The site on this target, a peptidase C-terminal archaeal/bacterial domain-containing protein from Cyanophyceae, mixes greasy and acidic chemistry. Its strands offer aliphatic and aromatic side chains, while carboxylates lie among them and in the surrounding proline-bearing loops. A binder has to cover the nonpolar surface without stranding those charges. Every structure and binding effect described here is a computational prediction, not a measurement.

The target sequence: MKAYARIVGVALGTAFLLGGGLSQVANAETLLSTEGTLEQGDQVLPSDSSLYDEYTIEGMSGQTIVVTMSSEEFVPYLAVLDPENPDAFVLGEGGNATMQTYELTVTLPRSGSYLVIANGFDSTQMGDYTLEVVSEE

The starting minibinder, 74 residues long: MNEELKYLFLFTLAMAKLYRIFKARRDDDGDDDDDEDEEIEELKLIFIDFMREKLGIDEEEAYYYFSKFIEIIQ

The binder lays helix 1 across the strands. Helix 2 touches the target loop containing Pro46, and helix 3 reaches the loop running through Asp87 and Val90. This design is the current lead at the outset.

The first mutant is L10F+K68R, and predicted binding is diminished. Binder Leu10 sits against target Leu45, Pro46 and Tyr52, while Lys68 in helix 3 only grazes target Asp87. The mutant has no reliable pose. A phenyl ring may crowd the leucine's niche, but the two changes cannot be separated.

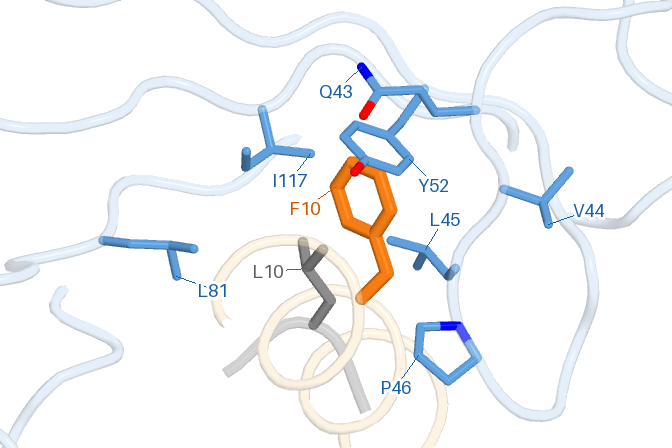
L10F overlaid on the earlier pose near target Leu45, Pro46 and Tyr52, with the old side chain gray, the new one orange and target residues blue. Each close-up shows one of several predicted models, with close polar atoms joined by dashes; the description keeps to bonds found in a majority of the models.

Calculations indicate that M1W+K17L strongly disfavors complex formation, leaving no dependable pose. Binder Met1 rests on target Pro83. Binder Lys17 forms a salt bridge with target Asp48, hydrogen bonds to Ser50, Asn119 and the backbone of Gly120 and Phe121, and leans on Tyr77. Leucine can make none of those polar bonds, which is the likelier cause, although the tryptophan may contribute.

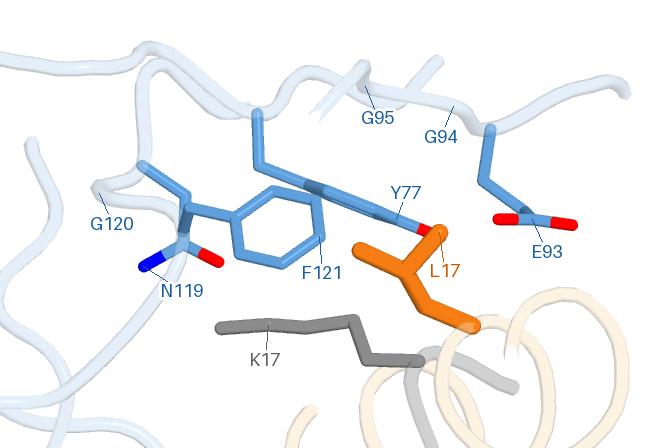
K17L overlaid on the earlier pose near target Tyr77, Asn119, Gly120 and Phe121.

Within the binder, Y7E+F11V decreases predicted affinity. Both original rings cover target Pro46, and binder Phe11 also meets target Ser47. No trustworthy pose emerges. Aromatic faces stack well on proline, so replacing them with a carboxylate and a short branch plausibly uncovers this loop.

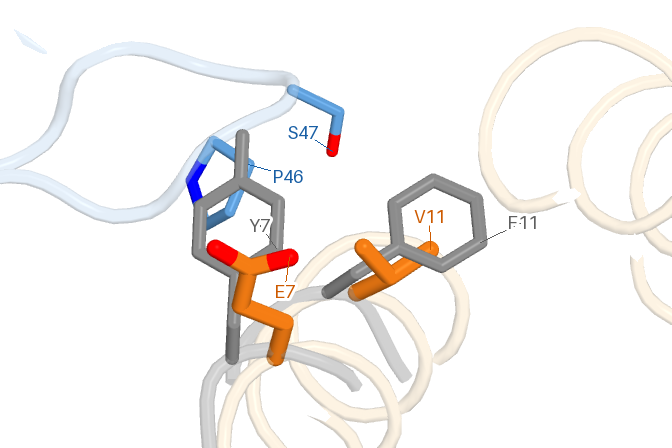
Y7E+F11V beside target Pro46 and Ser47.

Were the binder to take on Y64F, the expected result would be essentially no change in binding. The hydroxyl of binder Tyr64, in helix 3, hydrogen bonds to target Asp87, whereas phenylalanine makes no lasting contact. That bond seems dispensable, perhaps because water serves the aspartate equally well. The change is not kept.

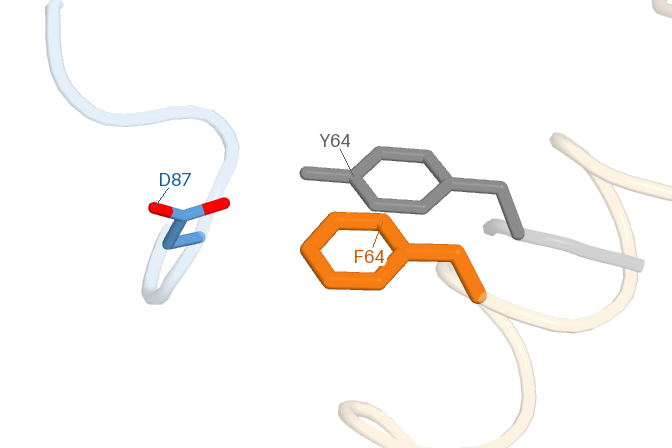
Y64F beside target Asp87.

Mutant R20D is classified as affinity-neutral by prediction. Binder Arg20 pairs with target Glu93 and hydrogen bonds to target Tyr77. Aspartate keeps a bond to Tyr77 but brings like charge close to Glu93, and binder Ala14 loses touch with target Asp48. The contacts do not explain why this costs so little. The current lead retains arginine.

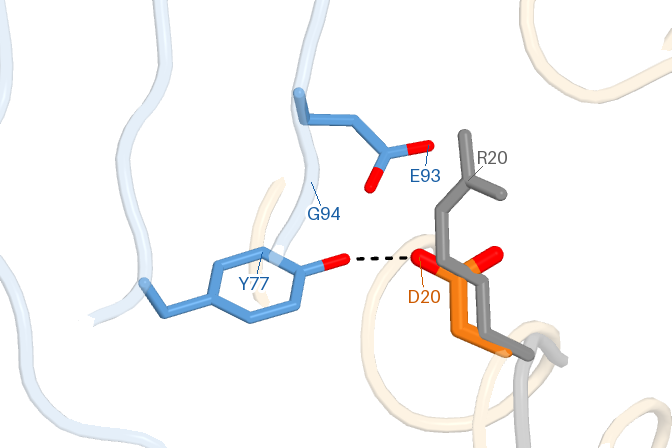
R20D beside target Tyr77 and Glu93.

Consider L13P. Relative to the current lead, modelled affinity is lowered. Binder Leu13 occupies the middle of the site, against target Leu45, Tyr77, Ala79, Glu93 and Ile117, and the mutant finds no convincing pose. Proline has less reach and lacks the amide hydrogen a helix needs, so both packing and backbone probably suffer.

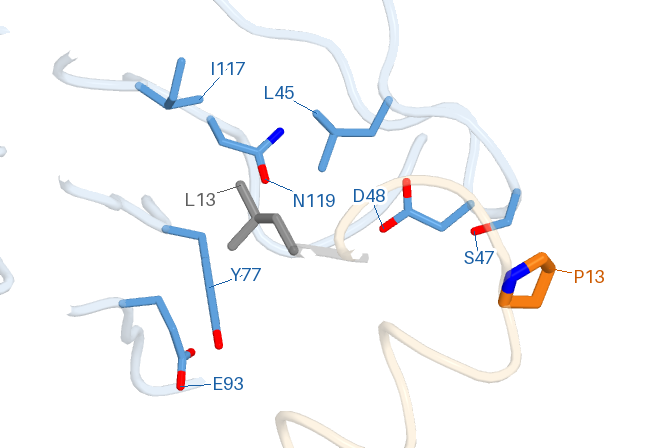
L13P overlaid on the earlier pose near target Leu45, Tyr77 and Ile117.

Here F9P+F50I is examined, and predicted binding is diminished. Binder Phe9 lies against target Pro83, Pro86 and Phe89, while Phe50 in helix 2 covers target Pro46 and Ser47. The new pose is too uncertain to interpret. Proline may distort helix 1, but losing the ring at binder position 50 could also matter.

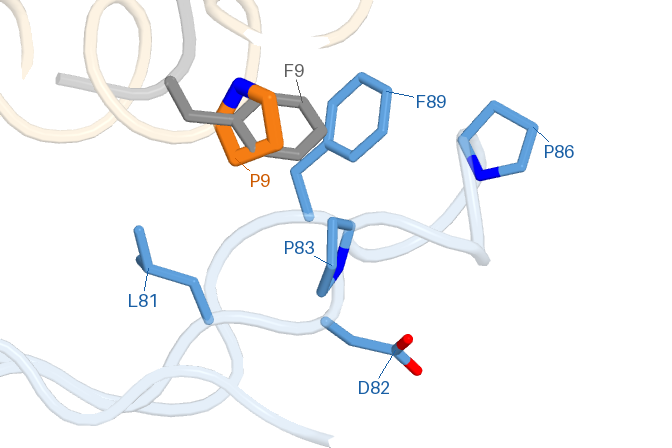
F9P among target Leu81, Pro83, Pro86 and Phe89.

Calculations indicate that L13F+K17Y disfavors complex formation, again without a settled pose. It places rings where binder Leu13 fits against the strands and binder Lys17 pairs with target Asp48. Extra bulk, the missing charge, or both could be responsible.

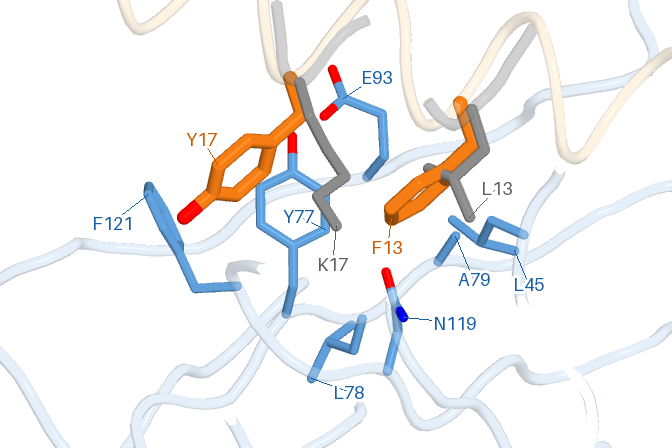
L13F+K17Y overlaid on the earlier pose near target Leu45, Tyr77, Asn119 and Phe121.

The Y7F+A16R mutant leaves predicted affinity about where it was. Binder Phe7 covers target Pro46 as tyrosine does, suggesting that the hydroxyl is unnecessary. Binder Ala16 simply touches target Glu93, whereas arginine adds a salt bridge to it and reaches Val90. However, binder Leu13 and Arg20 lose their packing on target Tyr77, so gains and losses may cancel. Neither change is kept.

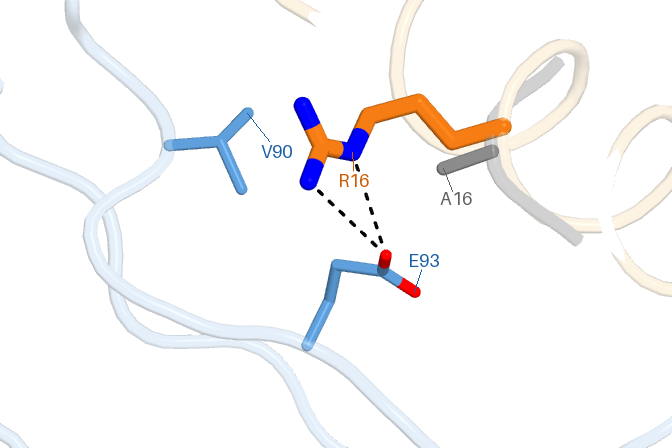
A16R beside target Val90 and Glu93.

Were the binder to take on F9A, the predicted result would be a large improvement in binding. Alanine gives up the ring's contacts with target Pro83 and Pro86, keeps Phe89 and now meets Leu81. Binder Leu5 gains contact with target Pro83, Glu84 and Asn85, although binder Lys17 and Arg20 each shed a backbone hydrogen bond. The ring probably held helix 1 away from this loop, and alanine lets it settle while supporting the helix, as proline would not. This mutant becomes the current lead.

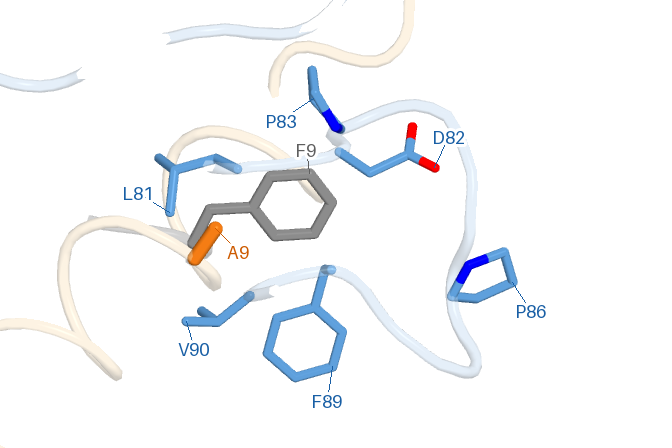
F9A among target Leu81, Pro83, Pro86 and Phe89.

Mutant K68Q is classified by prediction as strongly affinity-reducing. In the current lead, binder Lys68 lies along target Asp87 and Phe89, whereas glutamine holds no stable contact. Lysine may suit this spot by offering methylenes to the ring and positive charge near the acid.

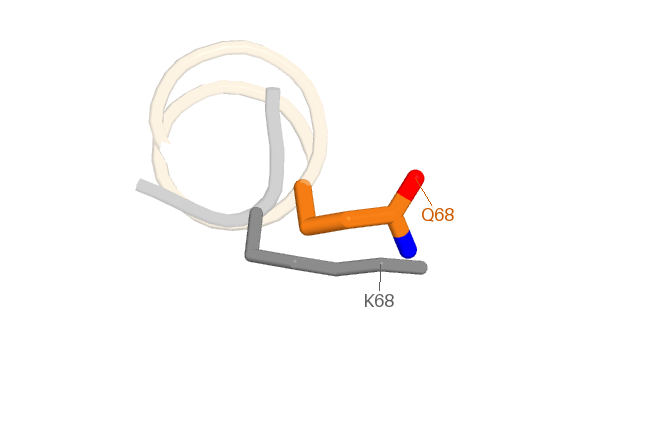
K68Q with the earlier binder overlaid on the new pose and no target residue near enough to draw.

Consider I57Y+K68Q. Against the current lead, computed affinity is neither appreciably raised nor lowered. Binder position 57, in a loop, has no persistent target contact with either side chain. This time Gln68 preserves the packing on target Asp87 and Phe89, though binder Lys17 slips off target Phe121. The contacts do not reveal how tyrosine offsets K68Q, but lysine appears not to be strictly required. The pair is not adopted.

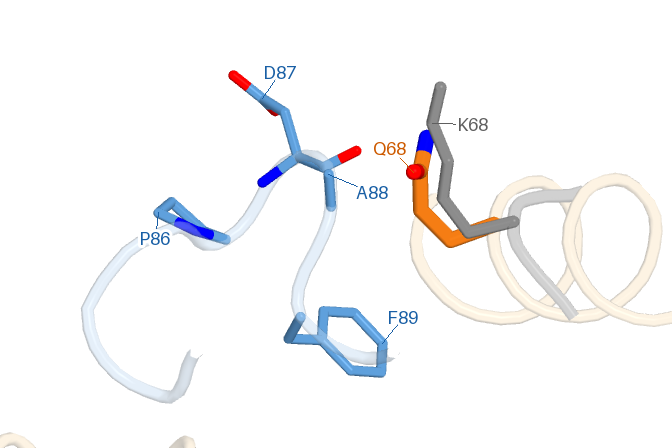
K68Q beside target Asp87 and Phe89.

Here Y65F+K68Q is examined, and predicted binding is greatly diminished. Binder Tyr65 and Lys68 both rest on target Phe89, and neither replacement stays engaged. Binder Leu5 also loses target Glu84, Asn85 and Pro86, despite small gains elsewhere along helix 1. Since K68Q alone is similarly costly, the missing hydroxyl cannot be singled out.

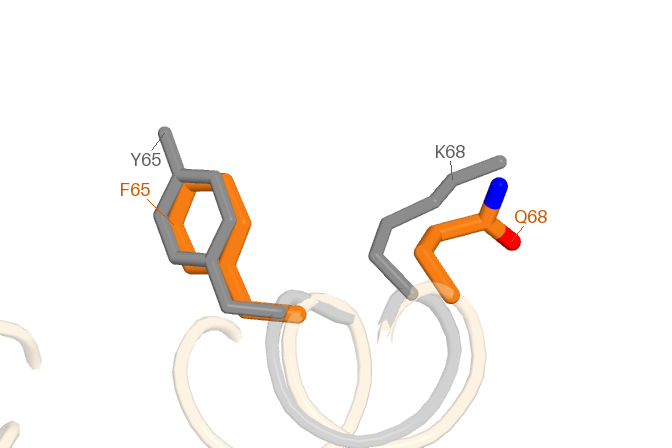
Y65F+K68Q with the earlier binder overlaid on the new pose and no target residue near enough to draw.

Calculations indicate that L5M+L8I favors complex formation. Binder Met5 keeps the leucine's contacts with target Pro83, Pro86 and Phe89 while leaving the polar Glu84 and Asn85. Binder Ile8 touches target Phe89 as its predecessor does, and binder Lys6 gains target Pro83. Flexible methionine may conform better to the loop's nonpolar face, though credit belongs to the pair. Both changes join F9A in the current lead.

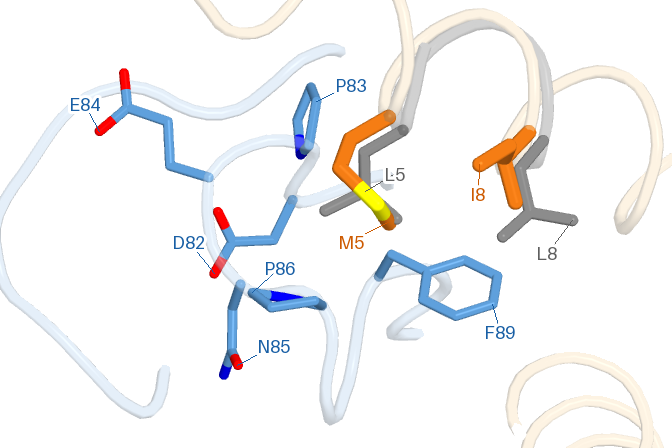
L5M+L8I beside target Pro83, Pro86 and Phe89.

Within the binder, M5E+K68Q sharply decreases predicted affinity. Glutamate only brushes target Pro83, Glu84 and Phe89, where methionine is well seated, and binder Gln68 keeps target Asp87 but loses Phe89. Binder Thr12 also leaves that ring. A carboxylate seems ill suited to a greasy patch edged with acids, but K68Q could account for much of the loss.

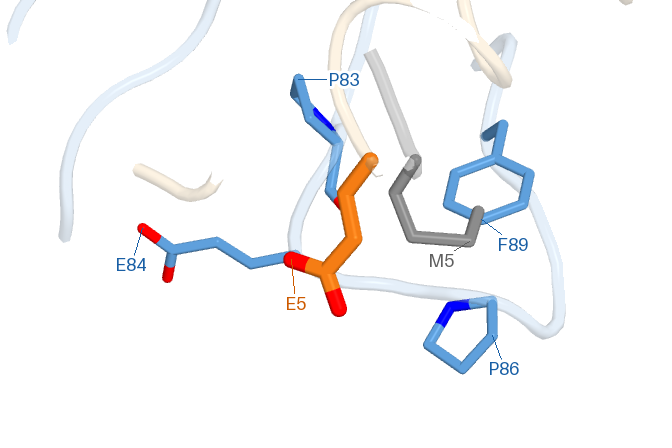
M5E beside target Pro83, Glu84, Pro86 and Phe89.

Were the binder to take on L13K+I72E, the expected result would be a large loss of binding. Binder Lys13 still meets target Leu45, Tyr77 and Ala79 and hydrogen bonds to Asn119, but loses Ile117 and Glu93. Binder Glu72 barely reaches target Val90, which isoleucine covers, and binder Tyr7 and Leu10 come off target Pro46. Charging two hydrophobic contacts probably costs more in desolvation than the new bond repays.

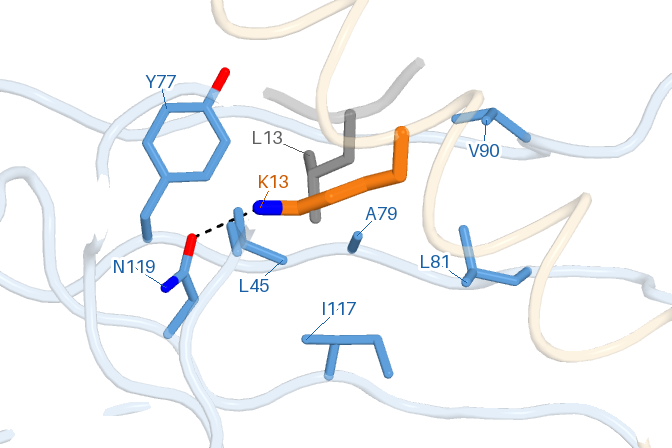
L13K among target Leu45, Tyr77, Ala79, Ile117 and Asn119.

Mutant I8R+R20D is classified as affinity-reducing by prediction. Binder Arg8 still lies on target Phe89, while binder Asp20 trades the salt bridge with target Glu93 for like-charge proximity and a hydrogen bond to Tyr77. Binder Met5 and Lys6 lose target Pro83. R20D was tolerated in the starting design, so suspicion falls on I8R, although the bridge may matter more in this background.

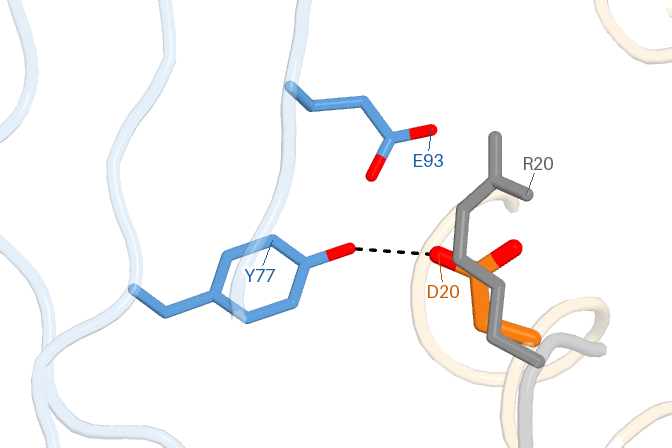
R20D beside target Tyr77 and Glu93.

Consider K68Q+I72T. Relative to the current lead, modelled affinity is lowered. Binder Gln68 retains target Asp87 but not Phe89, and the smaller, more polar Thr72 makes only glancing contact with target Val90. Binder Thr12 loses target Phe89 too. A looser hold on this loop is a reasonable reading, with the share of each change unknown.

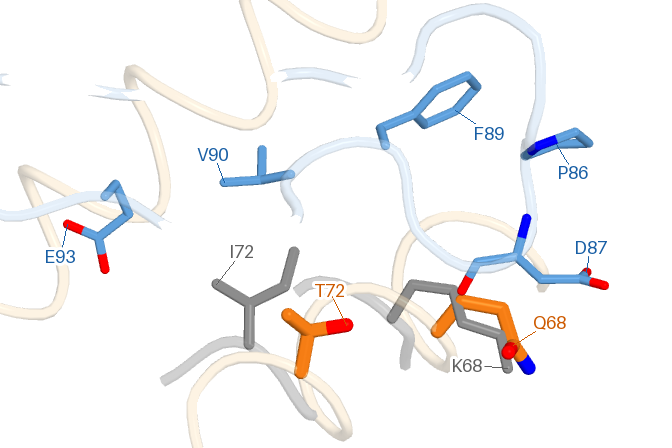
K68Q+I72T beside target Asp87, Phe89 and Val90.

Here K6H+R52I is examined, and predicted binding is essentially unaffected. Binder Lys6 forms a salt bridge with target Glu54 and touches Pro83 and Leu115, whereas histidine contacts only Glu54, through packing and a hydrogen bond. Binder position 52, in helix 2, makes no sustained contact before or after. A polar partner may be enough for Glu54. The current lead stands.

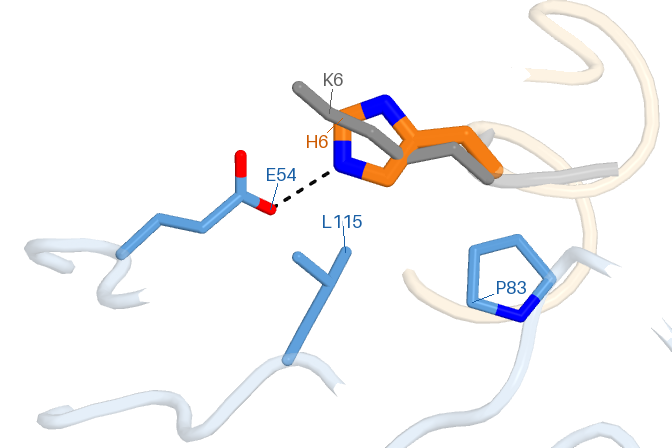
K6H beside target Glu54, Pro83 and Leu115.

The best design overall carries L5M+L8I+F9A. It has a confidently modelled interface and is predicted to bind far better than the start.

Its sequence: MNEEMKYIALFTLAMAKLYRIFKARRDDDGDDDDDEDEEIEELKLIFIDFMREKLGIDEEEAYYYFSKFIEIIQ

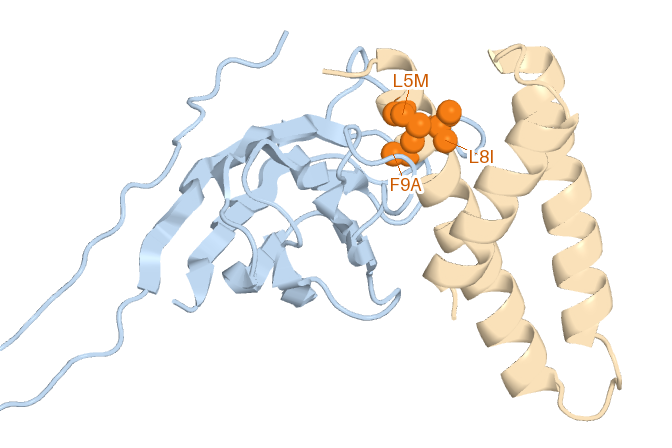
The final complex, with the target pale blue, the binder pale orange and side chains that differ from the start as orange spheres.

The predictions favor a helix that lies close against the strands and the target loop from Pro83 to Phe89. The clearest preference is for alanine at binder position 9, facing target Leu81 and Phe89, supported by nonpolar Met5 and Ile8. They also favor retaining binder Leu10 and Leu13 over the patch around target Leu45 and Ile117, aromatic rings at binder positions 7, 11 and 50 over target Pro46, and binder Lys17 among target Asp48, Ser50 and Asn119. Much of that evidence comes from paired changes.

On helix 3, the predictions favor Lys68 beside target Asp87 and Phe89, where glutamine usually accompanies a loss, and hydrophobic Ile72 over target Val90. The polar contacts at binder positions 6, 16, 20 and 64 look more negotiable. What they argue against is proline within helix 1, added bulk at its closely fitted positions, removal of the charge on binder Lys17, and new charges facing the target's nonpolar surface.